# Side-chain substitutions in a minibinder for YybR

The target is the putative HTH-type transcriptional regulator YybR from the PVC group.

Target sequence: MKPRRSVCPVACTLDILGDKWTLLVVRDMLLGNTMFKEFMASPEGIATNILSDRLQRLVECGIAERFTPEDSNGKDAYRLTPKGKDLRPVILAMLKWGEKHVEGSEARLKK

Starting binder sequence: DEWERNSHRQIREVRREERELNRRVLRRLRRAGASEEELAEAVAEIERQAYDQMNRLLMVNLEADERARNQ

Structure prediction before any mutation:
Amino acid sequence: MKPRRSVCPVACTLDILGDKWTLLVVRDMLLGNTMFKEFMASPEGIATNILSDRLQRLVECGIAERFTPEDSNGKDAYRLTPKGKDLRPVILAMLKWGEKHVEGSEARLKK
Amino acid sequence: DEWERNSHRQIREVRREERELNRRVLRRLRRAGASEEELAEAVAEIERQAYDQMNRLLMVNLEADERARNQ
């Protein structure tokens, strides 16, 4: 167990979610993705080892859970738990802030 | 969770449309003699447009969820 940097809830949240990839994986689960290959297909280009590590971390923290879909030929899939779905307002706030303030986010639609 | 079911249905439809468009475009480009690089570029553009559409749907659906939770 790693010691926390502080008890601030923002800092504690960043200890779990504070990298370039983890919230994008959560975004993709909200889009209905469940399979490893679906997460790999996202346009940001996450590497296999990073995705594997982030999925494991999300499961260990109770944000996601593994399950085995009937049509997966025994392959594991991932979905958000109720705890993970509480990240919906967080994802929405990031979408709104990025669209309003980050140059290039709106320009993606033009290019 | 009627909002969640509707959201996932909409997103699945965007993905279905993307796959159909991919097949049509690739068939057309192959008949025209397109290189493998040109085929890959076309697929990438179709995928990018579909992800942009899905992100817009995600925002709309999350906004609706927020309003429902706050009423």
């Amino acid at each position: 167990m790693k010691p926390r940097r502080s008890v601030c809830p923002v800092a504690c949240t960043l200890d779990i979610l504070g990298d370039k990839w983890t919230l994008l994986v959560v975004r993709d689960m909200l889009l209905g993705n469940t399979m490893f290959k679906e997460f790999m297909a996202s346009p940001e280009g996450i590497a296999t080892n990073i995705l594997s590590d982030r999925l494991q971390r999300l499961v260990e923290c109770g944000i996601a859970e593994r399950f085995t879909p009937e049509d997966s030929n025994g392959k594991d899939a991932y979905r958000l738990t109720p705890k993970g779905k509480d990240l919906r307002p967080v994802i929405l706030a990031m979408l709104k802030w990025g669209e309003k303030h980050v140059e290039g986010s709106e320009a993606r639609l033009k290019k | 969770d009627e909002w969640e079911r509707n959201s996932h249905r909409q997103i699945r439809e965007v993905r279905r449309e993307e796959r159909e468009l991919n097949r049509r475009v690739l068939r057309r480009l192959r008949r025209a003699g397109a290189s493998e690089e040109e085929l890959a570029e076309a697929v990438a553009e179709i995928e990018r447009q579909a992800y942009d559409q899905m992100n817009r749907l995600l925002m709309v659906n999350l906004e609706a969820d927020e309003r429902a939770r706050n009423q």

All structures here come from modelling, and every effect on binding is computed from them rather than measured.

## S7I

The first candidate places isoleucine at position 7 of the binder's first helix, where serine makes no lasting contact with the target. The substitution is predicted to improve binding and becomes part of the parent sequence, the best design so far.

I7 only grazes target L30 and L31, but binder W3 now rests against target L30 and R88, and binder Y51 gains a hydrogen bond to the backbone of target A41. The benefit may come as much from better seating of other residues as from the added nonpolar surface.

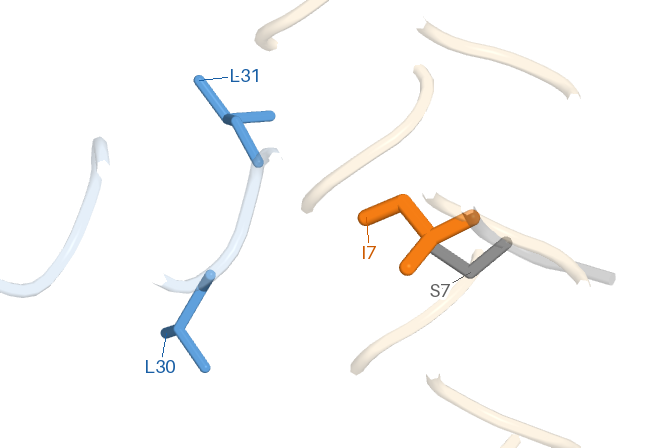
S7I is shown with the old side chain in gray, the new one in orange, and target L30 and L31 in blue. Throughout, dashed lines are the polar contacts of just the one model drawn; the text follows the consensus of the predictions, so the two can differ.

## A44R

Binder A44, in the second helix, has no steady partner on the target. With arginine here, predicted affinity is about the same, and the parent sequence stands. The longer side chain also finds no partner, which probably explains the indifference.

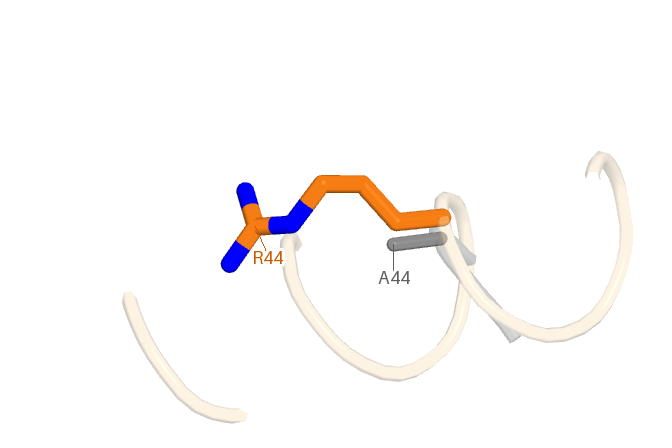
A44R has no target residue near enough to be drawn.

## R15K

In the binder's first helix, R15 forms a hydrogen bond with target N33. Lysine makes little difference to predicted binding, so arginine stays. K15 bonds to the same asparagine, suggesting that either long, flexible donor can serve.

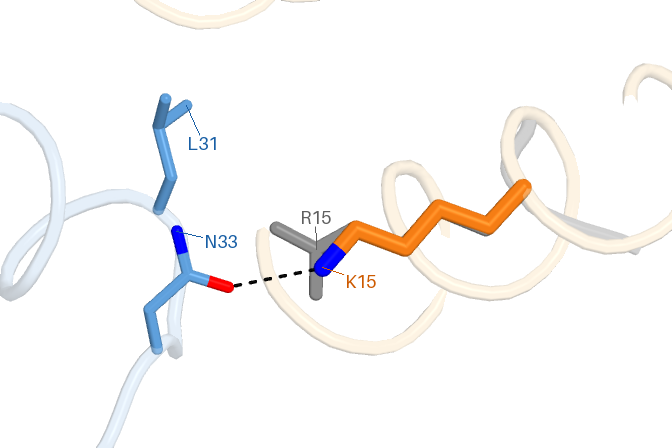
R15K appears beside target L31 and N33.

## L58F

This candidate puts phenylalanine in place of binder L58, a second-helix residue lying against target R27, L31 and L95. Predicted affinity is far lower, and leucine is retained.

The variant cannot be placed reliably on the target, so its contacts are unknown. Both side chains are hydrophobic, which points to shape: a broad, rigid ring may not fit the space that leucine fills.

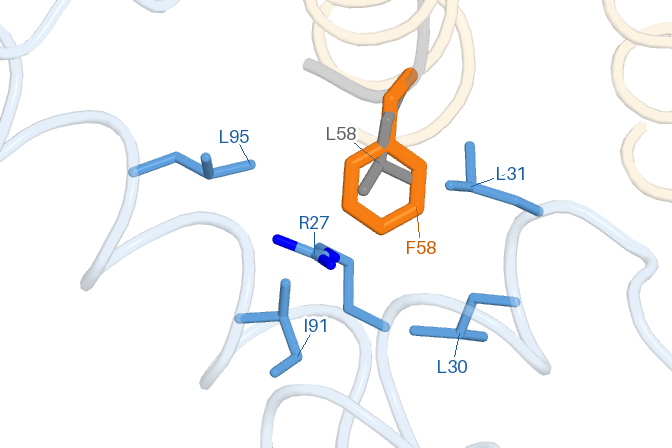
L58F is drawn among target R27, L30, L31, I91 and L95.

## R69E

Near the end of the binder's second helix, R69 sits close to another positive charge, target R88. Reversing the binder's charge with glutamate is predicted to impair binding, and the substitution is dropped.

E69 makes only glancing contact with R88, while binder D1 gains a salt bridge to it. These contacts do not explain the loss, but the case shows that removing an apparent repulsion need not help.

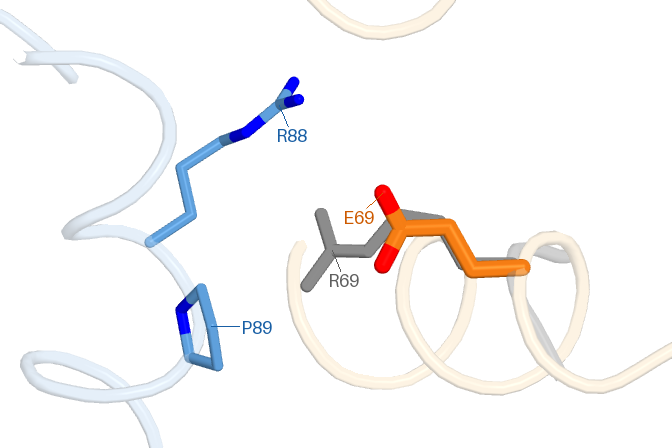
R69E is shown with target R88 and P89.

## W3F

Phenylalanine replaces binder W3, which leans from the first helix onto target L30 and R88. Predicted affinity is higher, and F3 joins I7 in the parent sequence.

The smaller ring keeps both partners. Binder D1 and E4 also gain salt bridges to target R88, and binder I7 settles against target L31. A more compact aromatic group plausibly lets this end of the helix fit more closely.

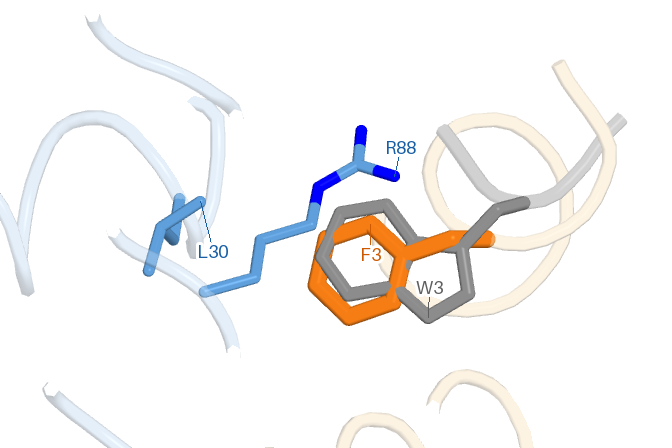
W3F appears next to target L30 and R88.

## M59A

From the second helix, binder M59 reaches target L95, K96, A107 and R108. Shortening it to alanine leaves predicted affinity essentially unchanged, and methionine is kept.

A59 just brushes target L92 and L95, and binder R56 loses its contact with target A107. Although methionine touches a broad area, it seems to contribute little there.

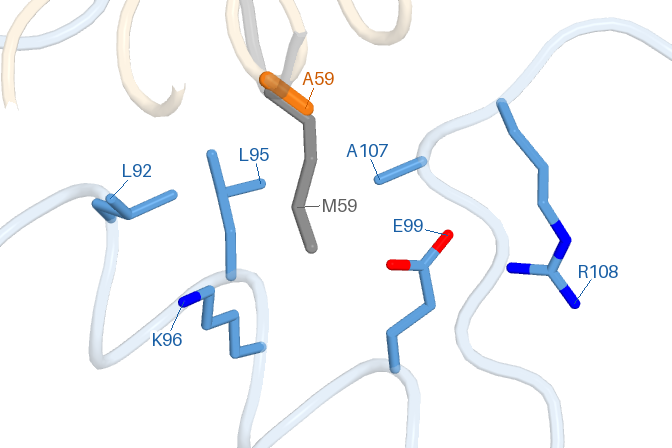
M59A is drawn with target L92, L95, K96, E99, A107 and R108.

## L62K

Binder L62, on the second helix, nestles among target R88, I91 and L92. Lysine in its place is predicted to impair binding severely and is not carried forward.

No dependable bound arrangement emerges. A likely cause is that lysine's charge would have to shed water to enter a largely nonpolar site, bordered by an arginine of like charge.

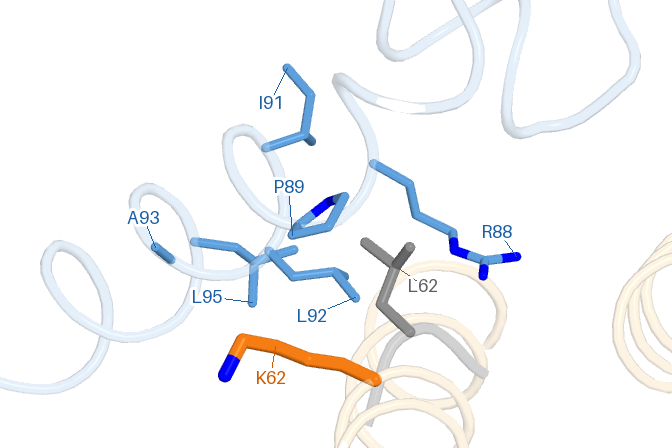
L62K is shown amid target residues including R88, I91, L92 and L95.

## E47R

This candidate exchanges glutamate for arginine at binder position 47, where the second helix lightly touches target A41. The substitution is predicted to improve binding and enters the parent sequence.

R47 donates a hydrogen bond to the backbone of A41. Meanwhile binder M54 gains a contact with target L31, and binder I7 loses its own. Arginine can donate to a backbone carbonyl whereas charged glutamate cannot, although the shift around L31 may also contribute.

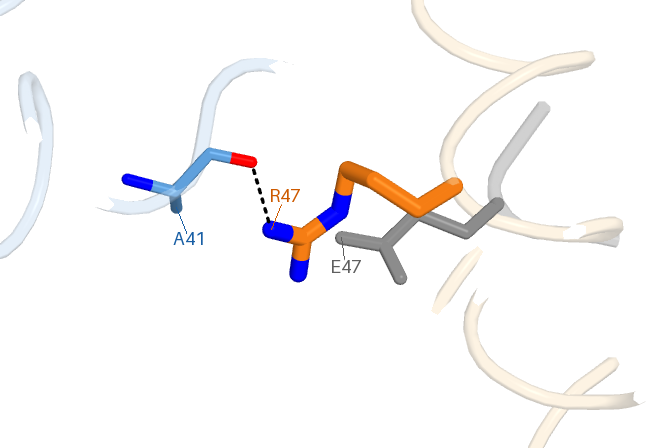
E47R appears alongside target A41.

## D65W

Tryptophan replaces binder D65, a second-helix residue that forms a salt bridge with target R88. Predicted affinity is lower, so aspartate remains.

The ring lies against target R88 and P89. Binder E4 also loses its salt bridge to R88, and binder R69 no longer sits near that residue. Apparently neither the new surface contact nor the separation of like charges repays the lost ion pairs.

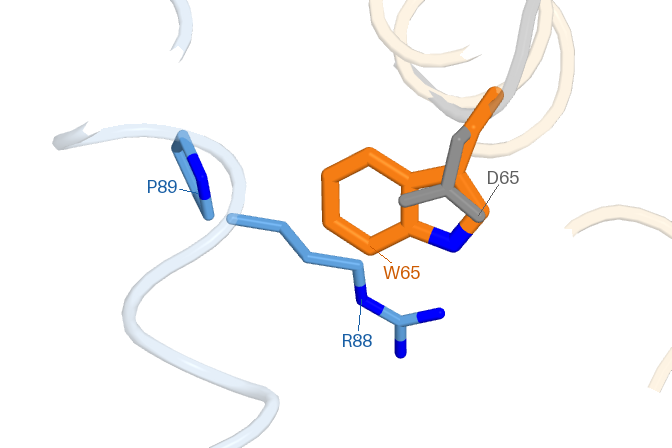
D65W is drawn beside target R88 and P89.

## M59L

In the current parent sequence, binder M59 contacts target L95 and K96. Leucine here has no appreciable effect on predicted binding and is not adopted.

L59 keeps only the contact with L95, and binder E63 parts from target L92. Together with the alanine result, this suggests that the position depends little on side-chain size.

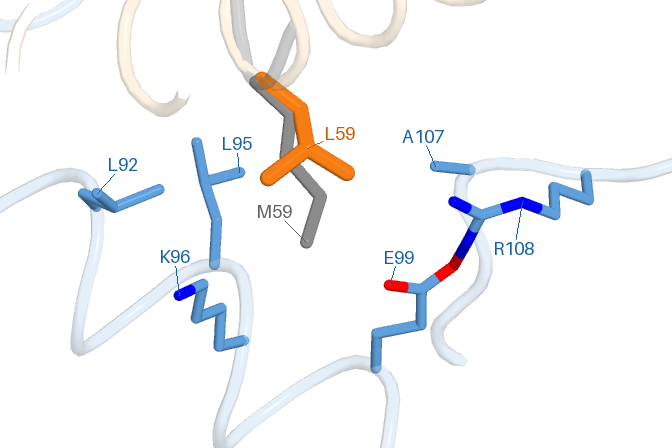
M59L is shown with nearby target residues including L92, L95 and K96.

## E66Q

Binder E66, in the second helix, rests on target L92 and forms a salt bridge with target K96. The glutamine candidate is about level with the parent sequence in predicted affinity, and glutamate stays.

Q66 preserves the L92 contact without the salt bridge. That ion pair may be worth little, as is common where water competes for the charges.

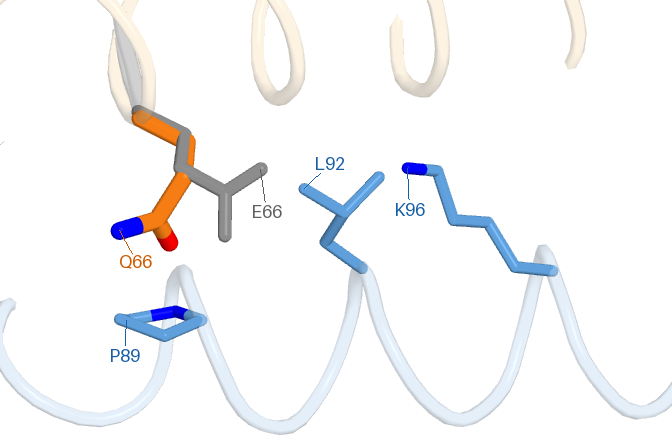
E66Q appears with target P89, L92 and K96.

## Y51P

Proline takes the place of binder Y51, whose ring extends from the middle of the second helix to target S42 and P43. Predicted affinity falls sharply, and tyrosine is retained.

The modelling yields no trustworthy complex. Proline removes the aromatic surface and also lacks the backbone NH needed for helical hydrogen bonding, so lost contact, a distorted helix or both could be responsible.

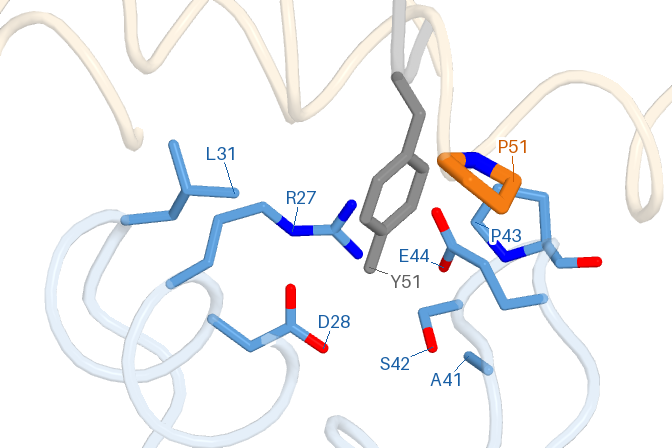
Y51P is laid onto the parent's pose, near target residues including A41, S42 and P43.

## L58K

Binder L58, now in contact with target L31 and L95, is changed to lysine. This is predicted to impair binding greatly, and the parent sequence is unchanged.

The candidate's position on the target is uncertain, but burying a charge between leucines is probably costly. Given the phenylalanine result, the site appears to require both nonpolar character and a particular shape.

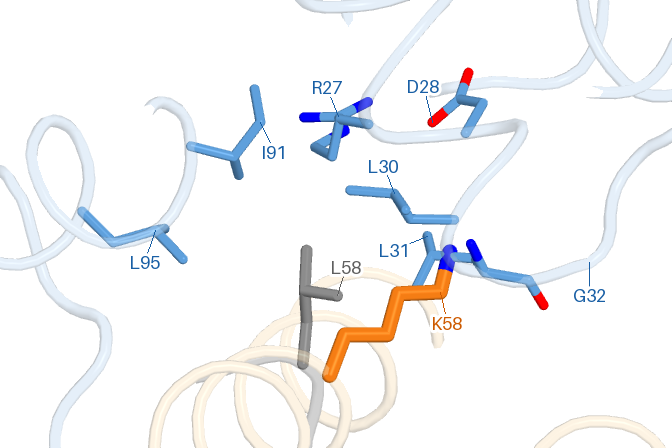
L58K is superimposed on the parent's pose, among target residues including L30, L31, I91 and L95.

## R47F

Phenylalanine is substituted for binder R47, the hydrogen-bond donor to the backbone of target A41. The candidate has lower predicted affinity and is set aside.

F47 lies against target S42 and P43, while binder Y51 gains a contact with target R27 and a hydrogen bond to target D28. These additions seem not to offset the loss of the A41 bond and of the contact between binder M54 and target L31.

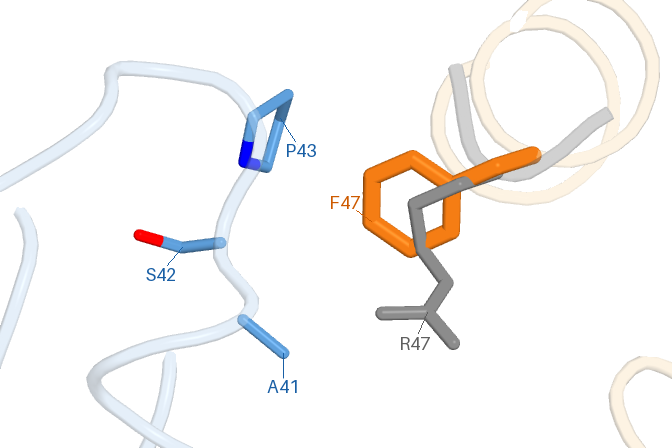
R47F is drawn with target A41, S42 and P43.

## I11G

Binder I11 meets target L31 from the first helix. When glycine replaces it, predicted affinity is much lower, so isoleucine stays.

G11 has no stable contact with the target, and although binder I7 regains its hold on L31, this does not rescue the candidate. Glycine probably leaves a hydrophobic gap, and its flexibility may weaken the helix as well.

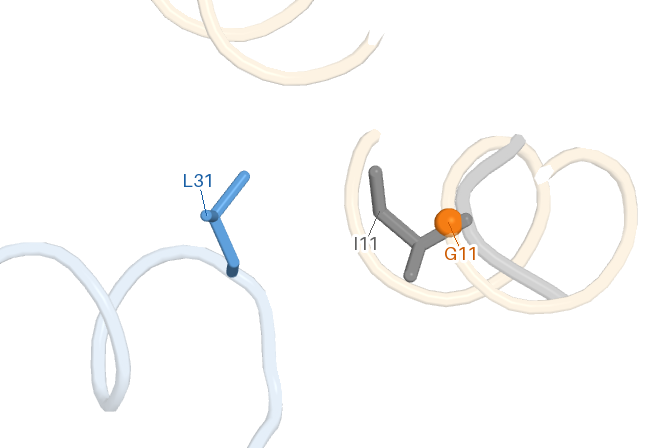
I11G is shown beside target L31.

## R47Y

This candidate has tyrosine at binder position 47, where arginine bonds to the backbone of target A41. The substitution is predicted to impair binding, and arginine is kept.

Y47 maintains a hydrogen bond to that backbone and adds contact with target P43, so such a bond alone seems insufficient. Both aromatic replacements lose the contact between binder M54 and target L31, hinting that arginine's flexibility or charge supports a better overall fit.

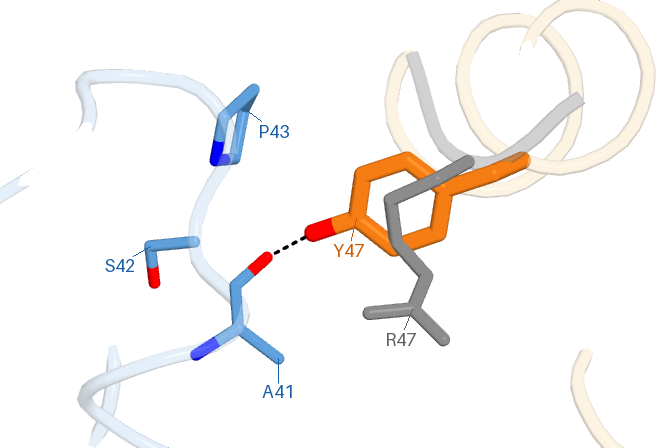
R47Y appears near target A41, S42 and P43.

## E17Q

Glutamine replaces binder E17, a first-helix residue with no persistent target contact. Predicted binding is much the same, and the parent sequence stands. Q17 is equally unengaged, so this charge probably matters little to recognition.

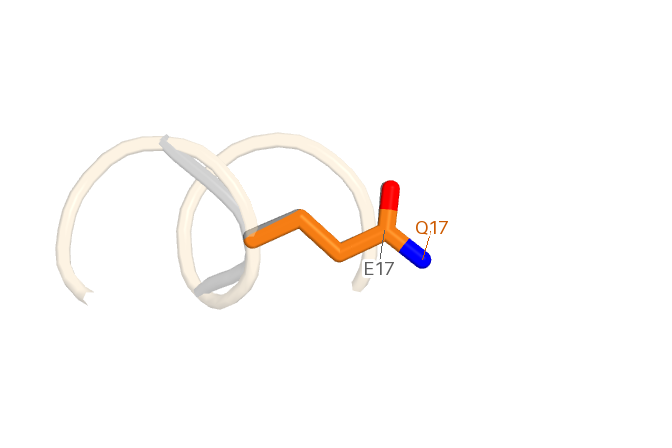
E17Q is shown with no target residue close enough to draw.

## What YybR wants from a binder

The best design carries S7I, W3F and E47R. Its predicted affinity is far higher than that of the starting sequence, and its interface is modelled with confidence.

Final binder sequence: DEFERNIHRQIREVRREERELNRRVLRRLRRAGASEEELAEAVAEIRRQAYDQMNRLLMVNLEADERARNQ

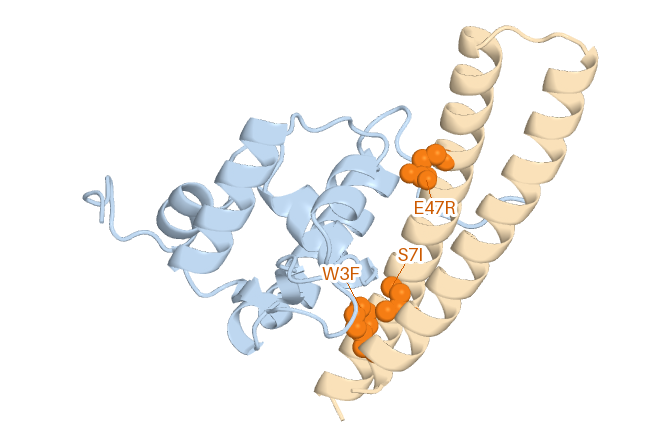
The final complex has the target in pale blue and the binder in pale orange, with side chains that differ from the start as orange spheres.

The predictions favor a well-fitted aliphatic core, with binder I11, L58 and L62 covering the target surface formed by L31, I91, L92 and L95. Aromatic residues flank it: binder Y51 on target S42 and P43, and binder F3, preferred over tryptophan, on target L30 and R88. Isoleucine is favored over serine at binder position 7, although its direct contact comes and goes.

Among polar positions, the predictions favor arginine at binder 47, reaching the backbone of target A41, over glutamate, phenylalanine or tyrosine. They also favor keeping binder D65, which joins D1 and E4 in an acidic cluster around target R88. Binder positions 15, 17, 44, 59 and 66 tolerate the substitutions tried, without predicted gain.

The changes most to avoid are those with the largest predicted penalties: lysine at binder 58 or 62, phenylalanine at 58, glycine at 11 and proline at 51. Tryptophan at 65 and glutamate at 69 carry smaller but clear predicted costs.